# Side-chain swaps in a nanobody against a DUF6129 protein

The target is a DUF6129 domain-containing protein from Pseudomonadota, and its sequence may represent a single domain.

Target sequence: MISPERIAEVAAVVVAAGLSEETLARLRTDFADLHFTYCSDDDVGEREPAYAIPGCNIYLIDGSGHCLAFTNDPEVATGLVLAAVDDEI

Starting nanobody: QVQLQESGGGVVGPGGSLRLACAFSGRTDRINLFAWFRQTPGEERDFVAAIFNEVPVTSYGDFVEGRFTITRDNAKNTVNLQMNFLKPEDTADYYCAAAWVYGGSRRKFYWGQGTQVTVSS

The site combines a helical face running from Pro4 to Ala16, strand residues including Tyr51, Ala52, Ile53 and Asn57, and loop residues including Pro54, Asp87 and Ile89. Numbering is sequential along each chain and follows no antibody scheme. All structures and outcomes here are computed predictions, and none has been tested by experiment. Each design is made from, and compared with, the best so far, called the parent sequence.

## N32T

Asn32, in the binder's CDR1, rests against target Tyr51 and hydrogen-bonds to the backbone of Ala52. With threonine here, predicted binding is weaker. Thr32 keeps the hydrogen bond but loses the packing on Tyr51, which may account for the decline in this setting.

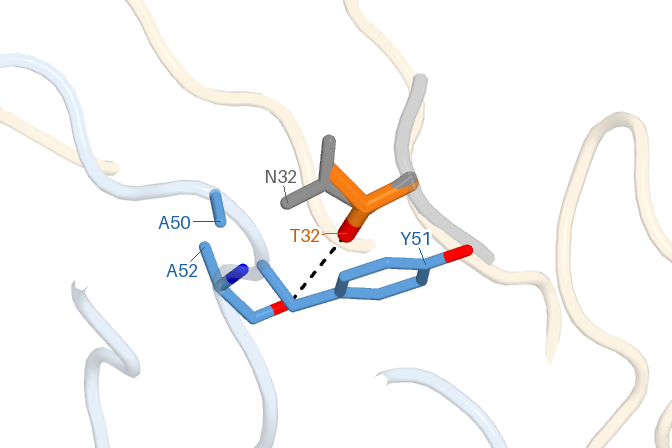
The N32T swap beside target Ala50, Tyr51 and Ala52, with the old side chain gray, the new one orange and target residues blue. Each close-up shows one of several predicted models, with close polar atoms joined by dashes; the text goes by what most predictions agree on, which may be fewer bonds.

## F109W

This swap enlarges CDR3 Phe109, which lies on target Ile53 and Pro54. The design is expected to be a weaker binder. Trp109 touches only Pro54, and despite a new backbone hydrogen bond from binder Asn32 to Tyr51, other contacts disappear, including the salt bridge from binder Arg30 to Glu48. The larger ring may fit less closely.

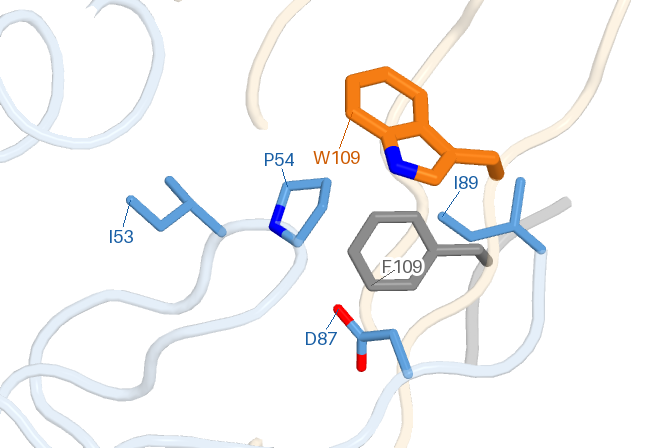
F109W with target Ile53, Pro54, Asp87 and Ile89.

## S59D and F109D

Aspartate replaces both Phe109, on target Ile53 and Pro54, and CDR2 Ser59, which touches target Ala12 and hydrogen-bonds to its backbone. Predicted binding is far weaker, and no reliable pose emerges. Both charges would face nonpolar surface, where shedding water is costly, but their effects cannot be separated.

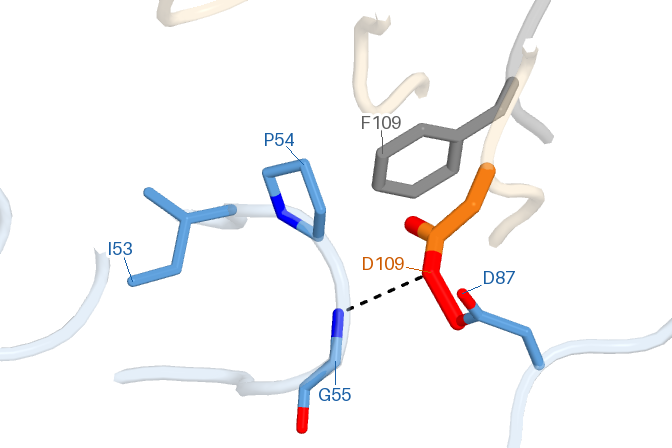
F109D with target Ile53, Pro54, Gly55 and Asp87.

## S59L

Ser59 now changes alone, trading its hydroxyl beside target Ala12 for leucine's hydrocarbon. The design is expected to bind much more weakly, and the model cannot place it confidently. Leucine cannot make the side-chain hydrogen bond and is probably too long to sit so close to the helix.

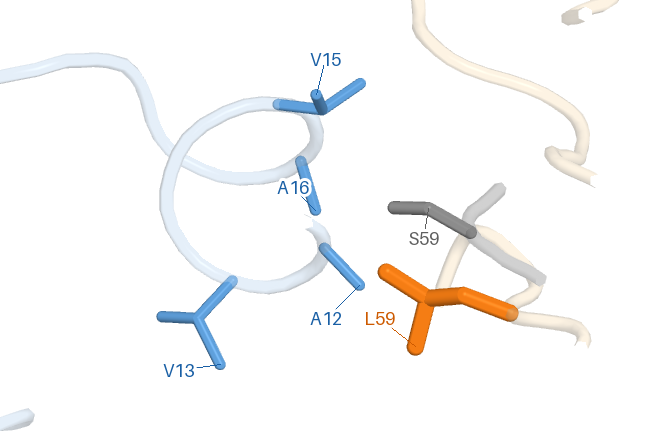
S59L with target Ala12, Val13, Val15 and Ala16.

## A99F

CDR3 Ala99 only grazes target Ala52. With phenylalanine in its place, predicted binding is stronger, and this design becomes the parent sequence. The ring covers Ala52, Ile53 and Pro54, apparently filling nonpolar space that a methyl group leaves empty. Binder Phe109 also gains contact with Ile89, and Asn32 a backbone hydrogen bond to Tyr51. The Arg30 salt bridge is among the contacts lost, so it seems dispensable.

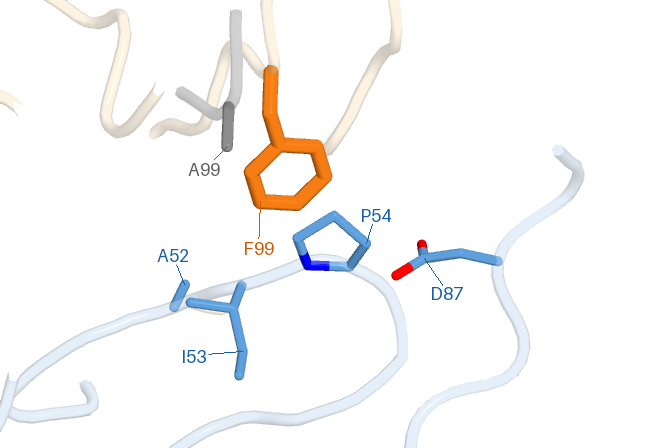
A99F with target Ala52, Ile53, Pro54 and Asp87.

## N32T and F52L

Threonine again replaces Asn32, which contacts target Tyr51 and Ala52, while leucine replaces CDR2 Phe52, which touches target Ala8, Ala11, Ala12 and Tyr51. The pair is expected to make a stronger binder, and both swaps join A99F in the parent sequence.

Leu52 touches only Ala8 and Tyr51, but Thr32 now packs against both Tyr51 and Ala52 while keeping its hydrogen bonds. Binder Asn53 adds a backbone hydrogen bond to Tyr51, and Leu33 reaches Pro54. The smaller leucine may let the loops settle closer to the strand. Neither swap can be credited alone, and the earlier result with N32T suggests that threonine's value depends on its surroundings.

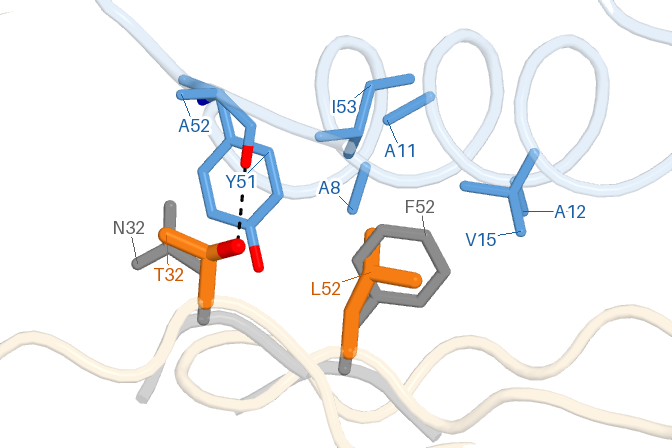
F52L and N32T with target Ala8, Ala11, Ala12, Val15, Tyr51, Ala52 and Ile53.

## V101P and F109L

In CDR3, Val101 rests on target Ala52, and Phe109 on Pro54 and Ile89. When they become proline and leucine, predicted binding is much weaker. Leu109 keeps both partners, but Pro101 hardly reaches Ala52, and binder Gly104 loses its backbone hydrogen bond to Asn57. Proline may distort the loop, although the loss of the aromatic ring could also contribute.

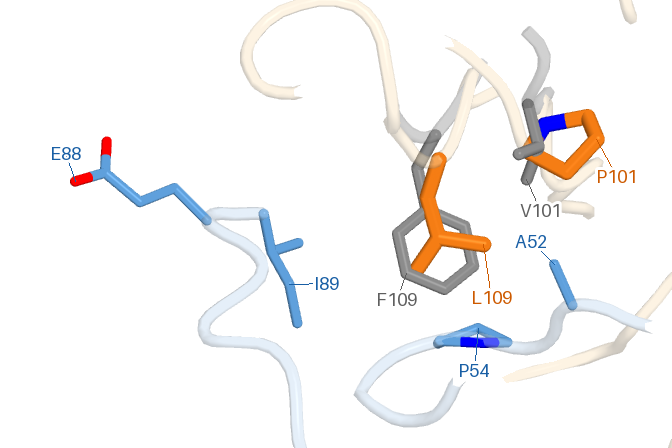
F109L and V101P with target Ala52, Pro54, Glu88 and Ile89.

## S59V and G104L

Valine replaces Ser59, beside target Ala12, and leucine replaces CDR3 Gly104, whose backbone bonds to target Asn57. A weaker binder is expected. Val59 spreads across Ala12, Val15 and Ala16, and Leu104 meets Glu46, Arg47 and Glu48, but both original hydrogen bonds are gone. The added packing, partly against charged residues, apparently does not make up for them.

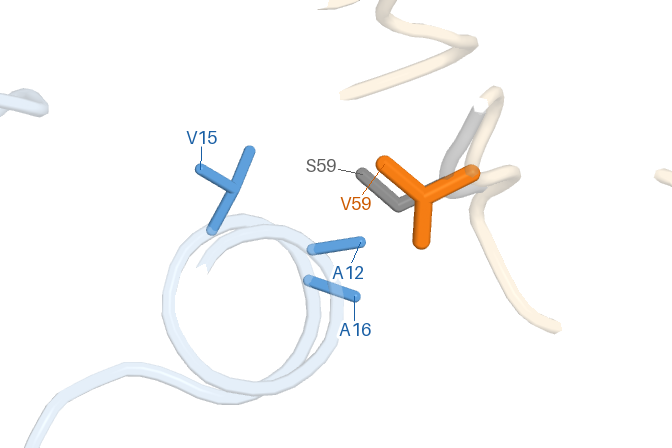
S59V with target Ala12, Val15 and Ala16.

## V57F

CDR2 Val57 sits against Ala8 and Glu9 of the target helix. Phenylalanine here gives weaker predicted binding. The ring additionally reaches Glu5, and the Arg30 salt bridge returns, but binder Val55 leaves Pro4, Phe47 leaves Ala16 and Phe37 leaves Ile89. The extra bulk may shift the nanobody along the helix, trading away established contacts.

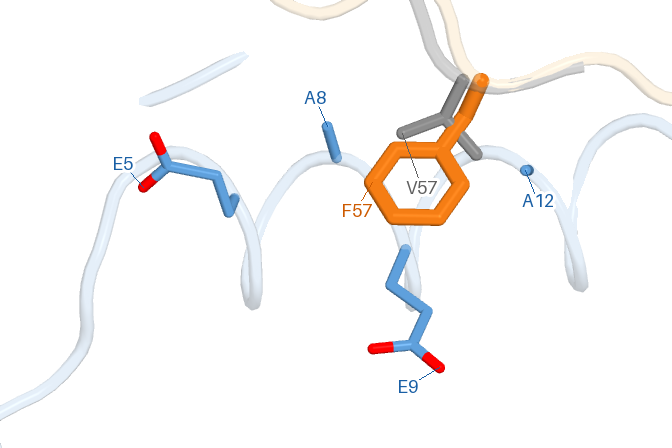
V57F with target Glu5, Ala8, Glu9 and Ala12.

## G104D

This swap puts aspartate at Gly104, the backbone partner of target Asn57. The design is expected to be a weaker binder. The hydrogen bond disappears, and the new carboxylate lies near target Glu46, where like charges would repel. Since the bond is also absent with Leu104, it may depend on glycine's small size or flexibility.

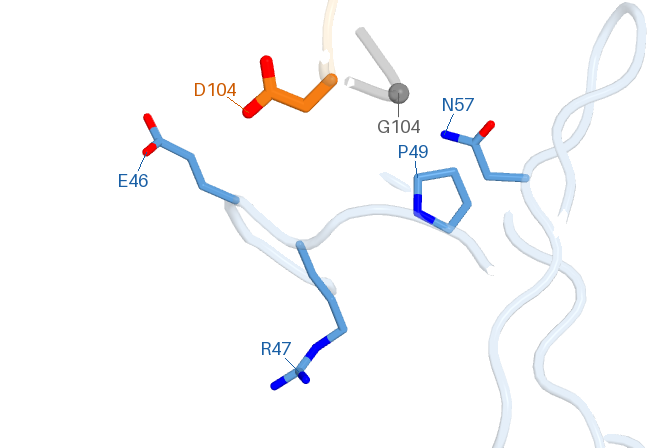
G104D with target Glu46, Arg47, Pro49 and Asn57.

## A50L and L52K

In CDR2, leucine replaces Ala50, which just brushes target Val15, and lysine replaces Leu52, which lies against target Ala8 and Tyr51. Predicted binding is far weaker, with no dependable arrangement of the complex. Leu50 could crowd the helix, and Lys52 would bring charge into a hydrophobic contact; either or both may be responsible.

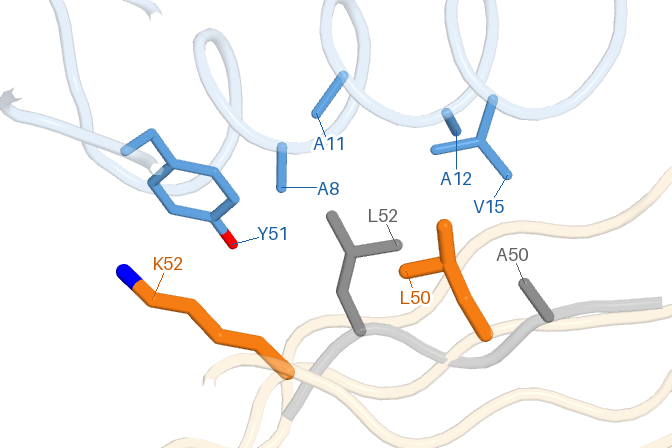
L52K and A50L with target Ala8, Ala11, Ala12, Val15 and Tyr51.

## D29E and S105G

Neither CDR1 Asp29 nor CDR3 Ser105 touches the target consistently in the parent sequence. With glutamate and glycine in their places, predicted binding is weaker. The new residues also lack steady contacts, while binder Gly104 loses its bond to Asn57 and Arg107 gains one to the backbone of Cys56. These contacts do not clearly explain the result, though a second glycine might loosen CDR3.

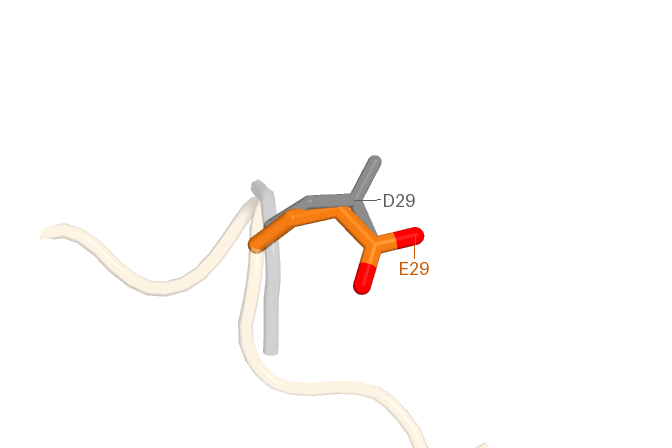
D29E, with no target residue close enough to be drawn.

## L33Y and E54S

CDR1 Leu33, on target Ile53 and Pro54, becomes tyrosine, and CDR2 Glu54, at the fringe of target Tyr51, becomes serine. The design is expected to be a much weaker binder. Ser54 stays peripheral, while Tyr33 keeps Pro54 but exchanges Ile53 for Val15. Poor fit of the large, polar-tipped ring is a plausible cause, though this design does not isolate it.

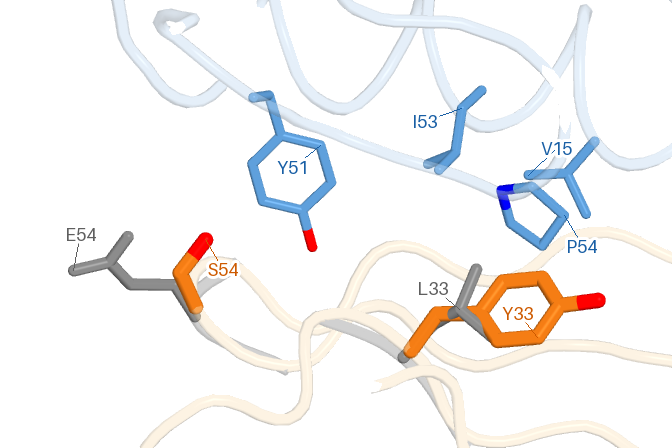
L33Y and E54S with target Val15, Tyr51, Ile53 and Pro54.

## T32S and R107Y

Serine replaces Thr32, on target Tyr51 and Ala52, and tyrosine replaces CDR3 Arg107. The arginine hydrogen-bonds to target Asn57 and the Ile53 backbone, touches Val85 and forms a salt bridge with Asp87. Together the swaps make predicted binding far weaker.

Ser32 retains its hydrogen bonds but, lacking the methyl group, loses its packing. Tyr107 keeps Val85 and makes a backbone hydrogen bond with Ile89, yet reproduces none of arginine's polar links. Removing a positive charge beside Asp87 is probably costly, although the change at position 32 may share the blame.

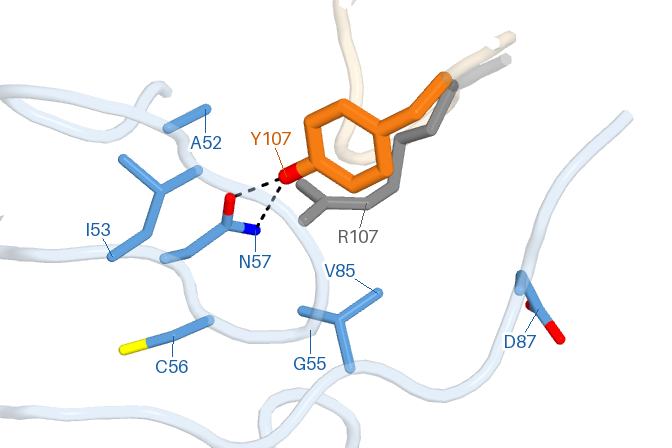
R107Y with target Ala52, Ile53, Gly55, Cys56, Asn57, Val85 and Asp87.

## L33I

Leu33, on target Ile53 and Pro54, is exchanged for its isomer. Predicted binding is weaker with isoleucine. Ile33 retains Pro54 but, like Tyr33, misses Ile53. As size and hydrophobicity are essentially unchanged, leucine's branching farther from the backbone seems to be what lets it reach both.

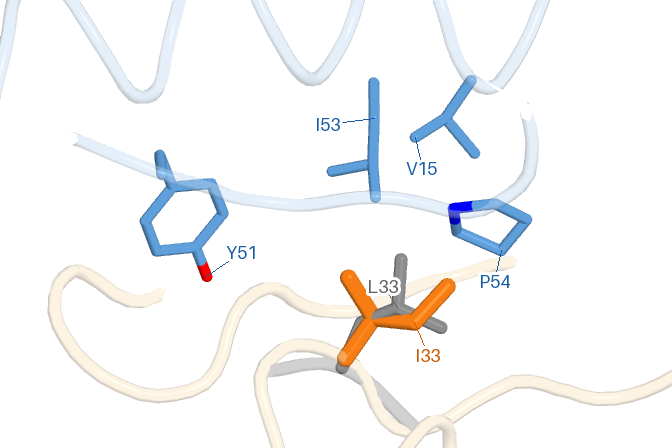
L33I with target Val15, Tyr51, Ile53 and Pro54.

## S59E and F99G

Glutamate replaces Ser59, beside target Ala12, and glycine replaces Phe99, which in the parent sequence lies against target Ile53, Pro54 and Asp87. A far weaker binder is expected, and its position on the target is uncertain. Glycine removes a ring whose introduction improved the prediction, while glutamate puts a long, charged side chain at the helix. Either could plausibly disrupt the interface.

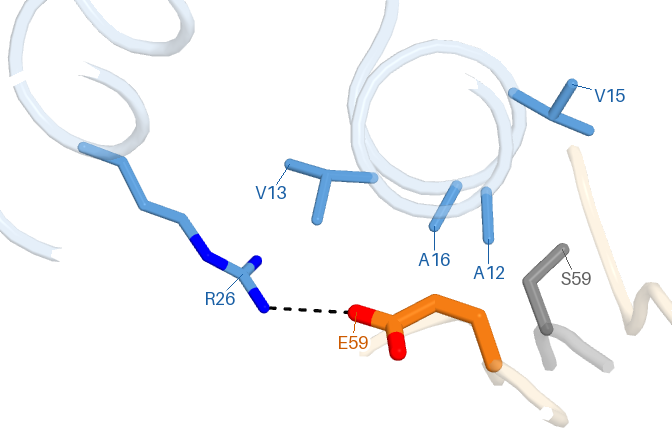
S59E with target Ala12, Val13, Val15, Ala16 and Arg26.

## What the predictions favor

The best design carries N32T, F52L and A99F. Its predicted binding is far stronger than that of the starting nanobody, and its interface is modelled with confidence.

Final sequence: QVQLQESGGGVVGPGGSLRLACAFSGRTDRITLFAWFRQTPGEERDFVAAILNEVPVTSYGDFVEGRFTITRDNAKNTVNLQMNFLKPEDTADYYCAAFWVYGGSRRKFYWGQGTQVTVSS

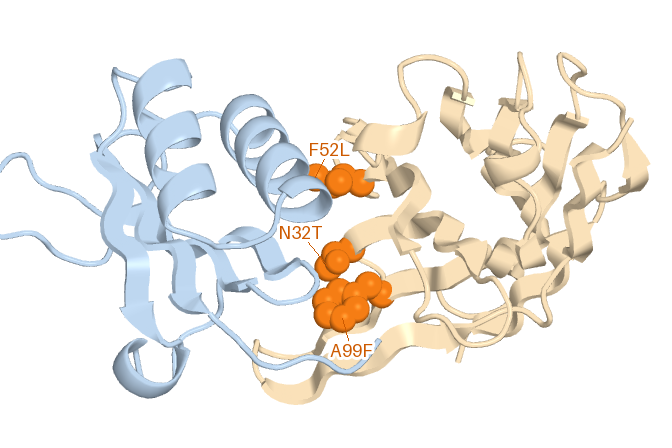
The final complex, with the target pale blue, the binder pale orange and side chains that differ from the start as orange spheres.

At the target's Ile53 and Pro54, the predictions favor closely fitted hydrophobic side chains: phenylalanine at binder position 99, the clearest single gain, and leucine at 33. Phe109 extends this patch toward Ile89, alongside framework Phe37 and Trp111. At Tyr51 and Ala52, Thr32 and Leu52 are favored as a pair in the presence of Phe99, with Val101 beside Ala52.

Along the helix, the predictions favor compact residues, with valine at 57 and serine at 59, where it can bond to the backbone of Ala12. In CDR3 they favor keeping Gly104 for its backbone bond to Asn57, and Arg107 for its hydrogen bonds and salt bridge with Asp87.

The swaps to avoid are those that add bulk at binder positions 33, 57, 59 or 109, change the branching at 33, or place an acid near target Glu46. Charge against the nonpolar surfaces and proline at 101 also appear unfavorable, although that evidence comes only from paired swaps.